The target is a DUF6879 domain-containing protein from Streptomycetaceae.

Target sequence: MPTVPSFEELLASTEHSAIHLEMRDGYMESDPSFVAWQQGSRDLPEDNDPEMRPWLKWVRKATDRGVVIRRARVFSVPESDYLRFEHHVSDANVRAGEQIKWLPRRHATDIAFPGNDFWVFDNRTVLVLHFDGNGEPAPGEWLEMTEDPTVLKLCTSAFEAVWDRATPHSEYQPT

Starting minibinder sequence: VKVEYDSEKKALRVTDDDGNQRFADLYGGRLAEVLDDGTLVPVDPDDVEDPEDRALARYLFSQTVLIRDSR

Modelled complex:
């Protein structure tokens, strides 16, 4: 079996907190859902049935246990098409129990960021996400897991600095 | 067992210790067979009887969901 546990296992074993920082203006632009959105689709089948998106089911299970899930997005303005798409689809994530906040990059000049997007579980375990220059998962091993205290401190400090300044999802509208 | 992203196939690639490869379709989240022309055909999860293959399938499914929803 792979050395990095599945994300489902990581979230299921989380007792208190999961935090996620996103710092790119685009990801996975070949995603059929994004392509359909660019072509005019606004269909979100999972709005009526969370079982249509397994992520939402995992989130609801974790938040029903009392896990606090926070997602922060740092992005450039004018927003990319991908960021507008992400905002559109994130309503379902919030309804499932995620807390999501948005911060324009111009307001983060004085924040020391880690180099990569990440998750932190229970203020202990860091999962680093490696993307290529085009926002696809990096070829090869795109996930890195560490409990290195220096990495943990940088990631958590950056996340909390963003979180303290960012705008809640319900209050942010892309242009 | 090594799990890597294959950007050409848009899929997770598993290589076992013998060098045999399996794929999980990124957007469908299921193990897939590779046809002669390189096309991925998802395997029905109910047809996965081997316990190690079921565990791998569940792992790969989770990682494709992560790619699609955690970014």
């Amino acid at each position: 079996m792979p050395t990095v546990p599945s994300f489902e296992e990581l979230l299921a074993s989380t007792e208190h907190s999961a935090i996620h920082l996103e710092m790119r203006d685009g990801y996975m632009e070949s995603d059929p859902s994004f392509v359909a959105w660019q072509q005019g689709s606004r269909d979100l089948p999972e709005d009526n049935d969370p079982e249509m998106r397994p992520w939402l089911k995992w989130v609801r299970k974790a938040t029903d246990r009392g896990v606090v899930i926070r997602r922060a997005r740092v992005f450039s303005v004018p927003e990319s098409d991908y960021l507008r798409f992400e905002h559109h689809v994130s309503d379902a994530n919030v309804r499932a129990g995620e807390q999501i906040k948005w911060l324009p990059r111009r307001h983060a000049t004085d924040i020391a960021f880690p180099g990569n997007d990440f998750w932190v579980f229970d203020n202990r375990t860091v999962l680093v996400l490696h993307f290529d220059g085009n926002g696809e998962p990096a070829p090869g091993e795109w996930l890195e897991m560490t409990e290195d205290p220096t990495v943990l401190k940088l990631c958590t400090s950056a996340f909390e600095a963003v979180w303290d300044r960012a705008t809640p999802h319900s209050e942010y509208q892309p242009t | 067992v090594k799990v890597e992203y294959d950007s050409e196939k848009k899929a997770l690639r598993v290589t076992d210790d013998d060098g045999n490869q399996r794929f999980a379709d990124l957007y469908g989240g299921r193990l897939a067979e590779v046809l002669d022309d390189g096309t991925l055909v998802p395997v029905d999860p109910d047809d996965v009887e081997d316990p190690e293959d079921r565990a791998l399938a569940r792992y790969l499914f989770s990682q494709t969901v992560l790619i699609r929803d955690s970014r």

All structures and binding effects here are computed predictions that await experimental testing.

Is the binder predicted to bind the target better with Y59H?

Result: No, far worse. Tyr59, in the binder's helix, lies against the target's N-terminal Met1, Pro2, Pro5 and Ser6. The smaller histidine keeps most of this but loses Met1, while binder Gln63 loses its hold on target Ser6 and Phe7. The larger ring may help seat this stretch of helix.

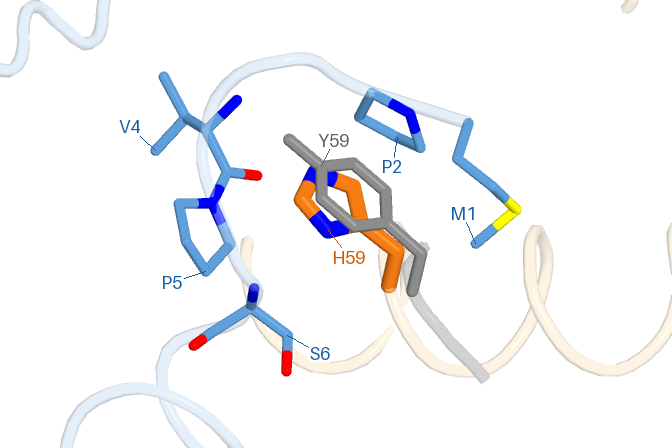
Y59H beside target Met1, Pro2, Pro5 and Ser6, with the old side chain gray, the new one orange and target residues blue. Here and below, any dashes link polar atoms that lie close in one sampled model; the text goes by what most predictions agree on, which may be fewer bonds.

Would L66R be expected to disrupt binding?

Result: Yes, severely. The binder's helical Leu66 nestles among target Phe7, Trp142 and Leu143. Arginine gives no reliable bound structure, probably because this hydrophobic patch cannot accommodate a charge.

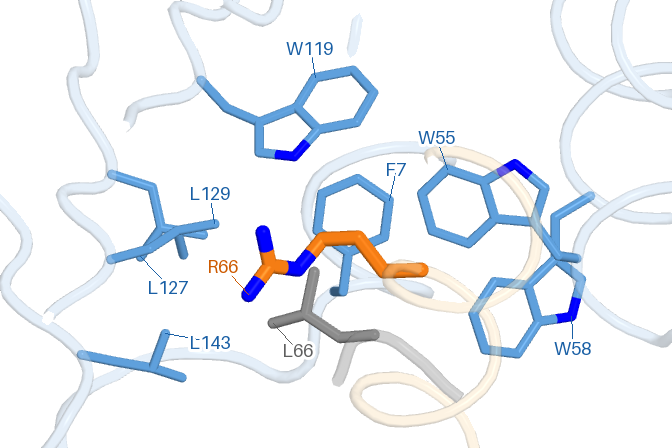
L66R overlaid on the earlier pose, near target Phe7, Trp55 and Leu143.

Judge the E4M candidate: does predicted binding drop?

Result: No, it holds about steady. In the binder's first strand, methionine touches target Gly140 as glutamate does and also reaches Glu141. Binder Tyr5 loses its hydrogen bond to target Glu136, and the starting design remains the current lead.

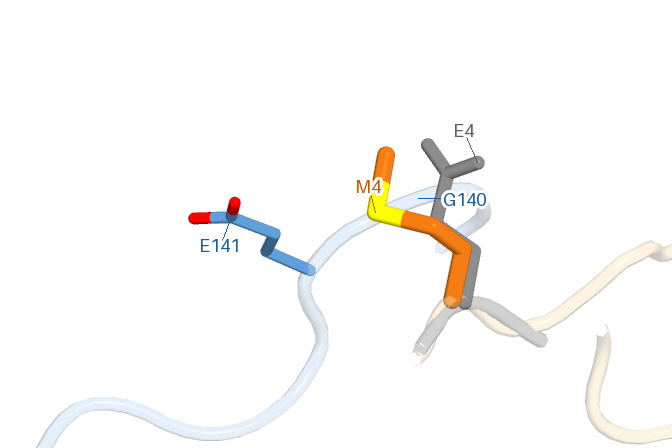
E4M beside target Gly140 and Glu141.

What happens to predicted affinity when Y5Q/L56F/L66I/D69S is introduced?

Result: It falls sharply, and the binding position becomes uncertain. The substitutions remove binder Tyr5's ring from target Pro137, reshape the hydrophobic side chain at 66, enlarge the peripheral Leu56 and delete the charge that pairs with target Arg53. Their separate effects are unknown.

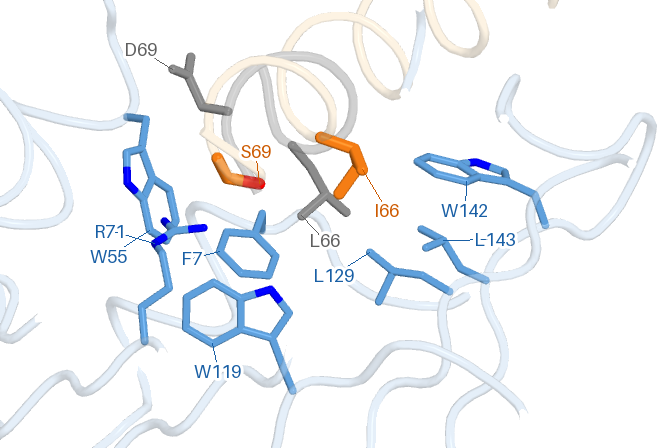
L66I and D69S among target Phe7, Trp55, Arg71 and Trp142.

Is the binder expected to bind better with Y59V/F61I/S62I/Q63Y?

Result: No, far worse, with no dependable model of the complex. In the current lead, helical Tyr59, Ser62 and Gln63 hydrogen-bond to the target's N-terminal backbone, and Phe61 meets target Pro54. Replacing those polar groups together plausibly dismantles the network.

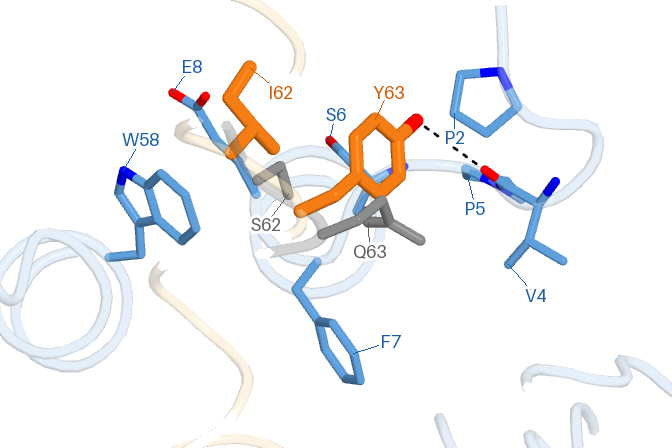
Q63Y and S62I near target Ser6, Phe7 and Glu8.

Would K10Y disrupt modelled binding?

Result: Yes, severely. Lys10, on the binder's second strand, only grazes target Ser30 and Glu136, yet the tyrosine candidate cannot be placed reliably. Such light contacts do not explain the loss.

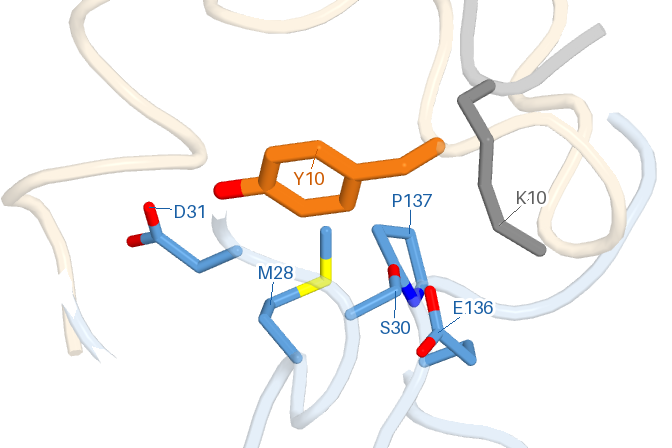
K10Y overlaid on the earlier pose, near target Ser30 and Glu136.

Judge the E4I candidate: does computed binding drop?

Result: Yes, it drops. Isoleucine keeps the contact with target Gly140. Elsewhere, binder Leu26 leaves target Met28 and binder Arg71 gains target Phe85. Since methionine is tolerated here, isoleucine's branched shape is a likelier cause than the lost charge.

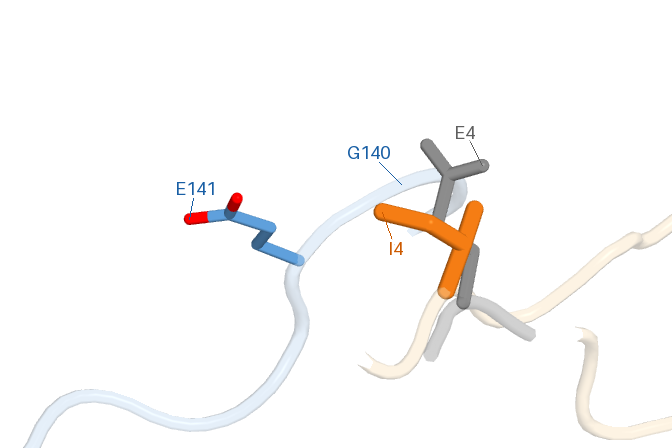
E4I beside target Gly140 and Glu141.

What happens to modelled affinity with L12A/Q63N/I67L/R68K?

Result: It falls steeply, leaving no trustworthy pose. In the current lead, Gln63 bonds to the backbone of target Phe7 and Ile67 fits against target Met28, Pro137 and Trp142, while Leu12 and Arg68 hardly engage. Reach and shape may matter even where chemistry is conserved, but no substitution can be singled out.

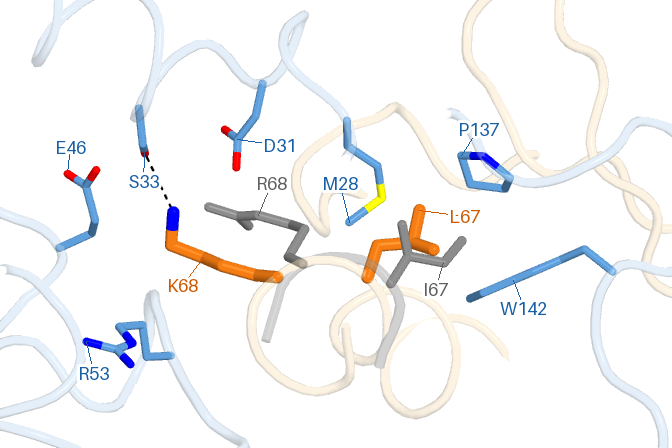
R68K and I67L near target Met28, Ser33, Pro137 and Trp142.

Is the binder predicted to bind better with D69E?

Result: Yes, better. Near the end of the binder's helix, Asp69 forms a salt bridge with target Arg53 and rests on Trp55. Glutamate keeps both and adds a salt bridge to target Arg71. Its extra reach appears to outweigh the like charge of nearby target Glu98, and this candidate becomes the current lead.

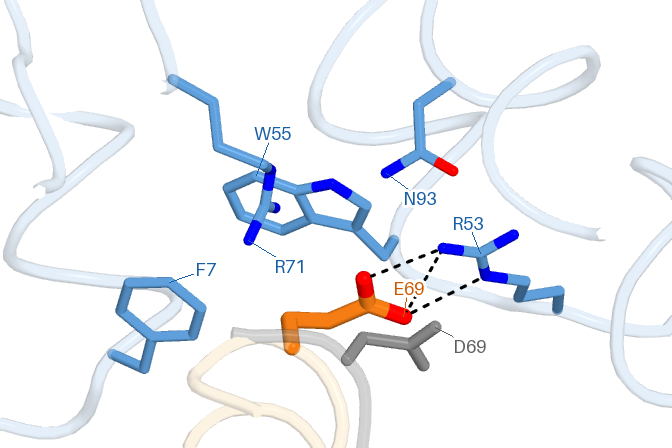
D69E with target Arg53, Trp55 and Arg71.

Would V1M/Y59R/S62D/V65Q be expected to disrupt binding?

Result: Yes, it weakens. Binder Arg59 loses tyrosine's grip on the target's N-terminus, and Asp62 keeps serine's backbone hydrogen bonds but brings a negative charge near target Glu8. Binder Gln65 still meets target Pro54 and Trp58, while the new methionine makes little contact. Several of these changes could contribute.

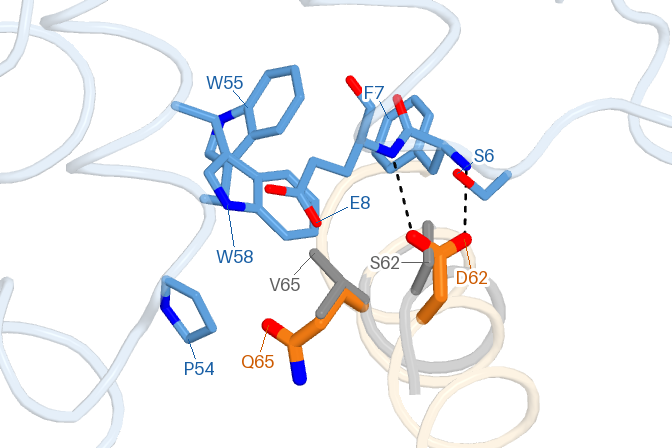
S62D and V65Q near target Phe7, Glu8, Pro54 and Trp58.

Judge the Y27H/Y59M/L66H/E69K candidate: does predicted binding drop?

Result: Yes, greatly, and no convincing complex emerges. The binder loses two hydrogen-bonding tyrosines, puts a polar histidine where leucine meets target Phe7 and Trp142, and reverses the charge facing target Arg53 and Arg71. Any of these could be costly.

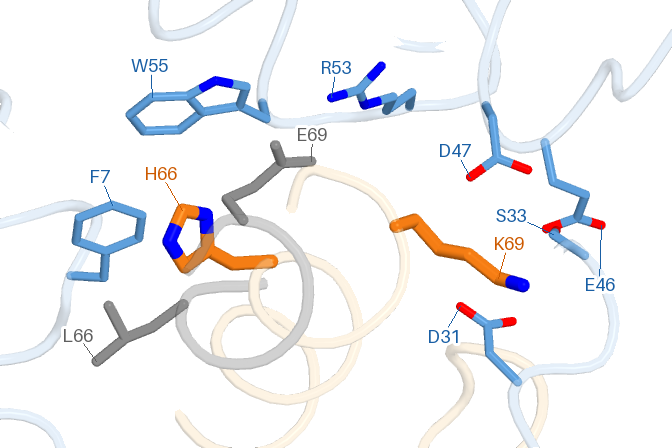
E69K and L66H overlaid on the earlier pose, near target Phe7, Arg53 and Trp55.

What happens to computed affinity when Y59F/S62E/Q63R/R71F is introduced?

Result: It falls sharply. At the binder's C-terminus, phenylalanine finds target Met28 and Phe131 but forfeits arginine's salt bridges to Asp31 and Asp47. The helix substitutions trade the original backbone hydrogen bonds for other contacts and put binder Glu62 near target Glu8. The new contacts apparently do not compensate.

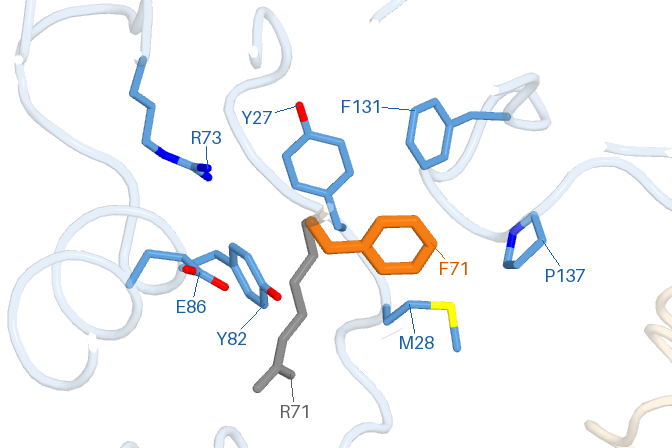
R71F among target Tyr27, Met28, Tyr82 and Phe131.

Is the binder expected to bind better with F61H?

Result: Yes, better. Both rings lean on target Pro54 from the binder's helix, so the contacts do not explain the gain. F61H joins D69E in the current lead.

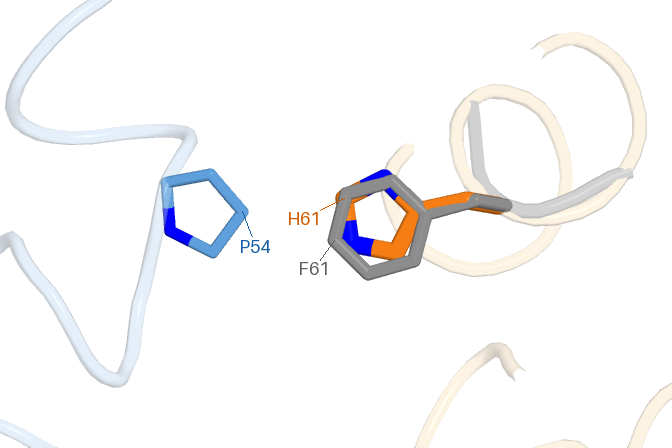
F61H beside target Pro54.

Would R58Y disrupt predicted binding?

Result: Yes, it weakens. The binder's helical Arg58 only brushes target Glu8, and tyrosine finds no lasting partner. Binder His61 also loses target Pro54. That loss, or weaker attraction to Glu8, may outweigh the contacts gained elsewhere.

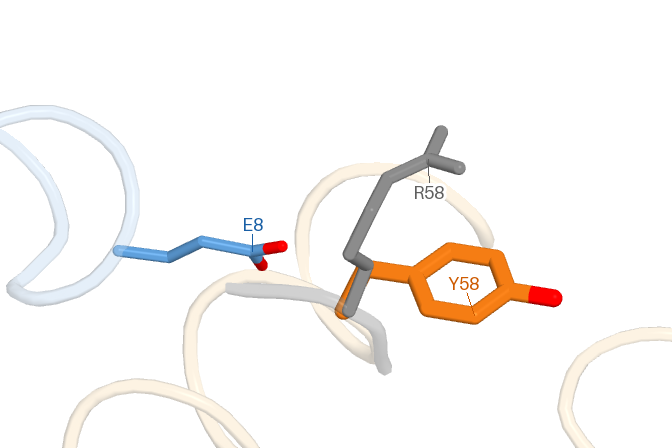
R58Y near target Glu8.

Judge the D25G/G28N/A55E/T64V candidate: does modelled binding drop?

Result: No, it climbs. None of the replaced residues steadily touches the target. Now Asn28, in a binder loop, meets target Met52, and binder Gly29 forms a backbone hydrogen bond with it. In the binder's helix, Glu55 and Leu56 settle against target Met1, while positions 25 and 64 stay out of contact. The added contacts may explain the gain, despite losses at binder Leu26 and Tyr27, but credit belongs to the set. All four substitutions enter the current lead.

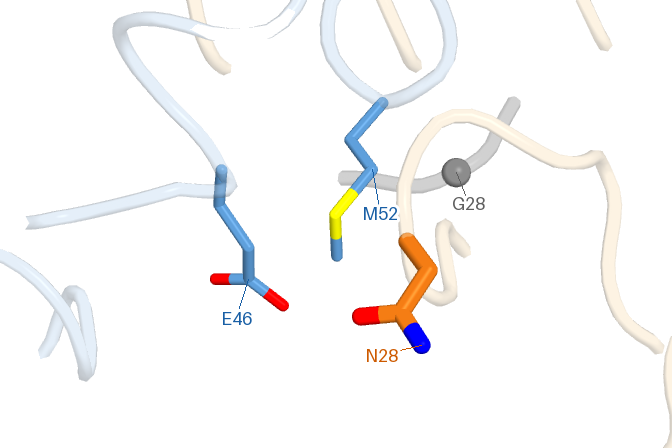
G28N near target Glu46 and Met52, with the old binder overlaid on the new pose.

What happens to predicted affinity with Q63Y?

Result: It falls steeply. Tyrosine reaches target Trp142 and Leu143 but gives up glutamine's hydrogen bond to the Phe7 backbone. Binder Tyr5 and Gly29 also lose their backbone bonds to the target, suggesting that the bulky ring shifts the binder.

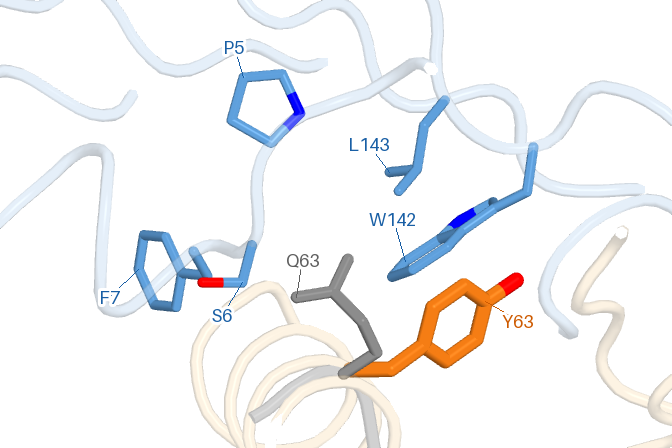
Q63Y among target Ser6, Phe7, Trp142 and Leu143.

Is the binder predicted to bind better with L56F?

Result: No, far worse. Binder Leu56 rests on target Met1, whereas phenylalanine merely skims Pro2. Binder Val3 and Gln63 lose their packing against target Pro2 and Ser6, respectively, so the ring may unsettle the fit along the target's N-terminus.

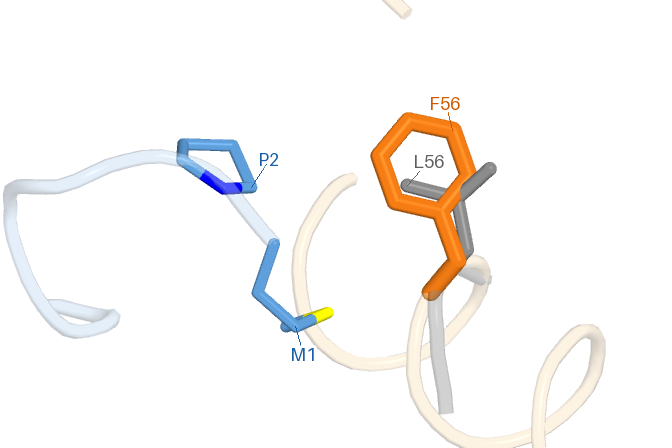
L56F beside target Met1 and Pro2.

Would V65A be expected to disrupt binding?

Result: Yes, severely. The binder's helical Val65 touches both Trp55 and Trp58 of the target, while alanine reaches only Trp58. It probably leaves this aromatic surface underfilled.

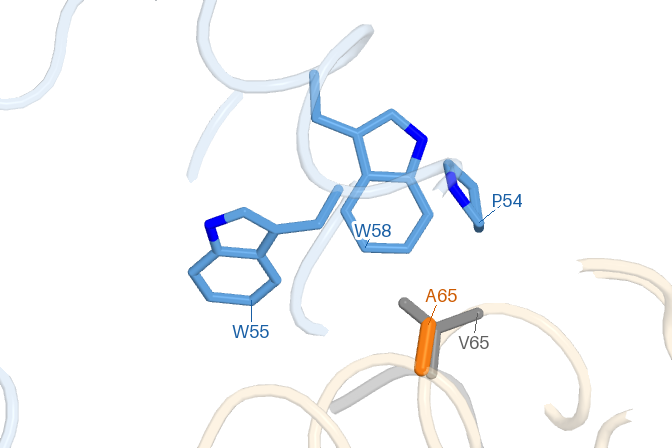
V65A near target Pro54, Trp55 and Trp58.

The best design overall carries D25G/G28N/A55E/F61H/T64V/D69E and is predicted to bind far better than the start.

Final sequence: VKVEYDSEKKALRVTDDDGNQRFAGLYNGRLAEVLDDGTLVPVDPDDVEDPEDRELARYLHSQVVLIRESR

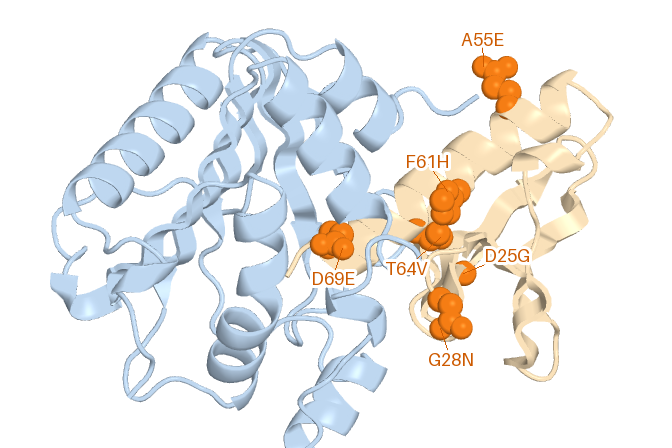
The whole final complex, with the target pale blue, the binder pale orange and side chains that differ from the start as orange spheres.

What does this target want from a binder?

The predictions favor a helix that combines hydrogen bonding with close hydrophobic packing. Binder Tyr59, Ser62 and Gln63 supply polar groups for the target's N-terminal backbone, with Leu56 packed alongside. Aliphatic Val65, Leu66 and Ile67 cover target Trp55, Trp58, Phe7 and Trp142, and histidine is preferred to phenylalanine at binder position 61.

Around this core, they favor complementary charges: glutamate at binder position 69 facing target Arg53, and arginines at 68 and 71 facing target Asp31 and Asp47, though neither arginine is tested alone. Backbone hydrogen bonds from binder Tyr5 and Gly29 to target Gly140 and Met52 extend the interface.

In the binder, the predictions argue against arginine at 66, smaller side chains at 59 or 65, isoleucine at 4, and large aromatic rings at 10, 56, 58 or 63, even where the existing residue seems to do little.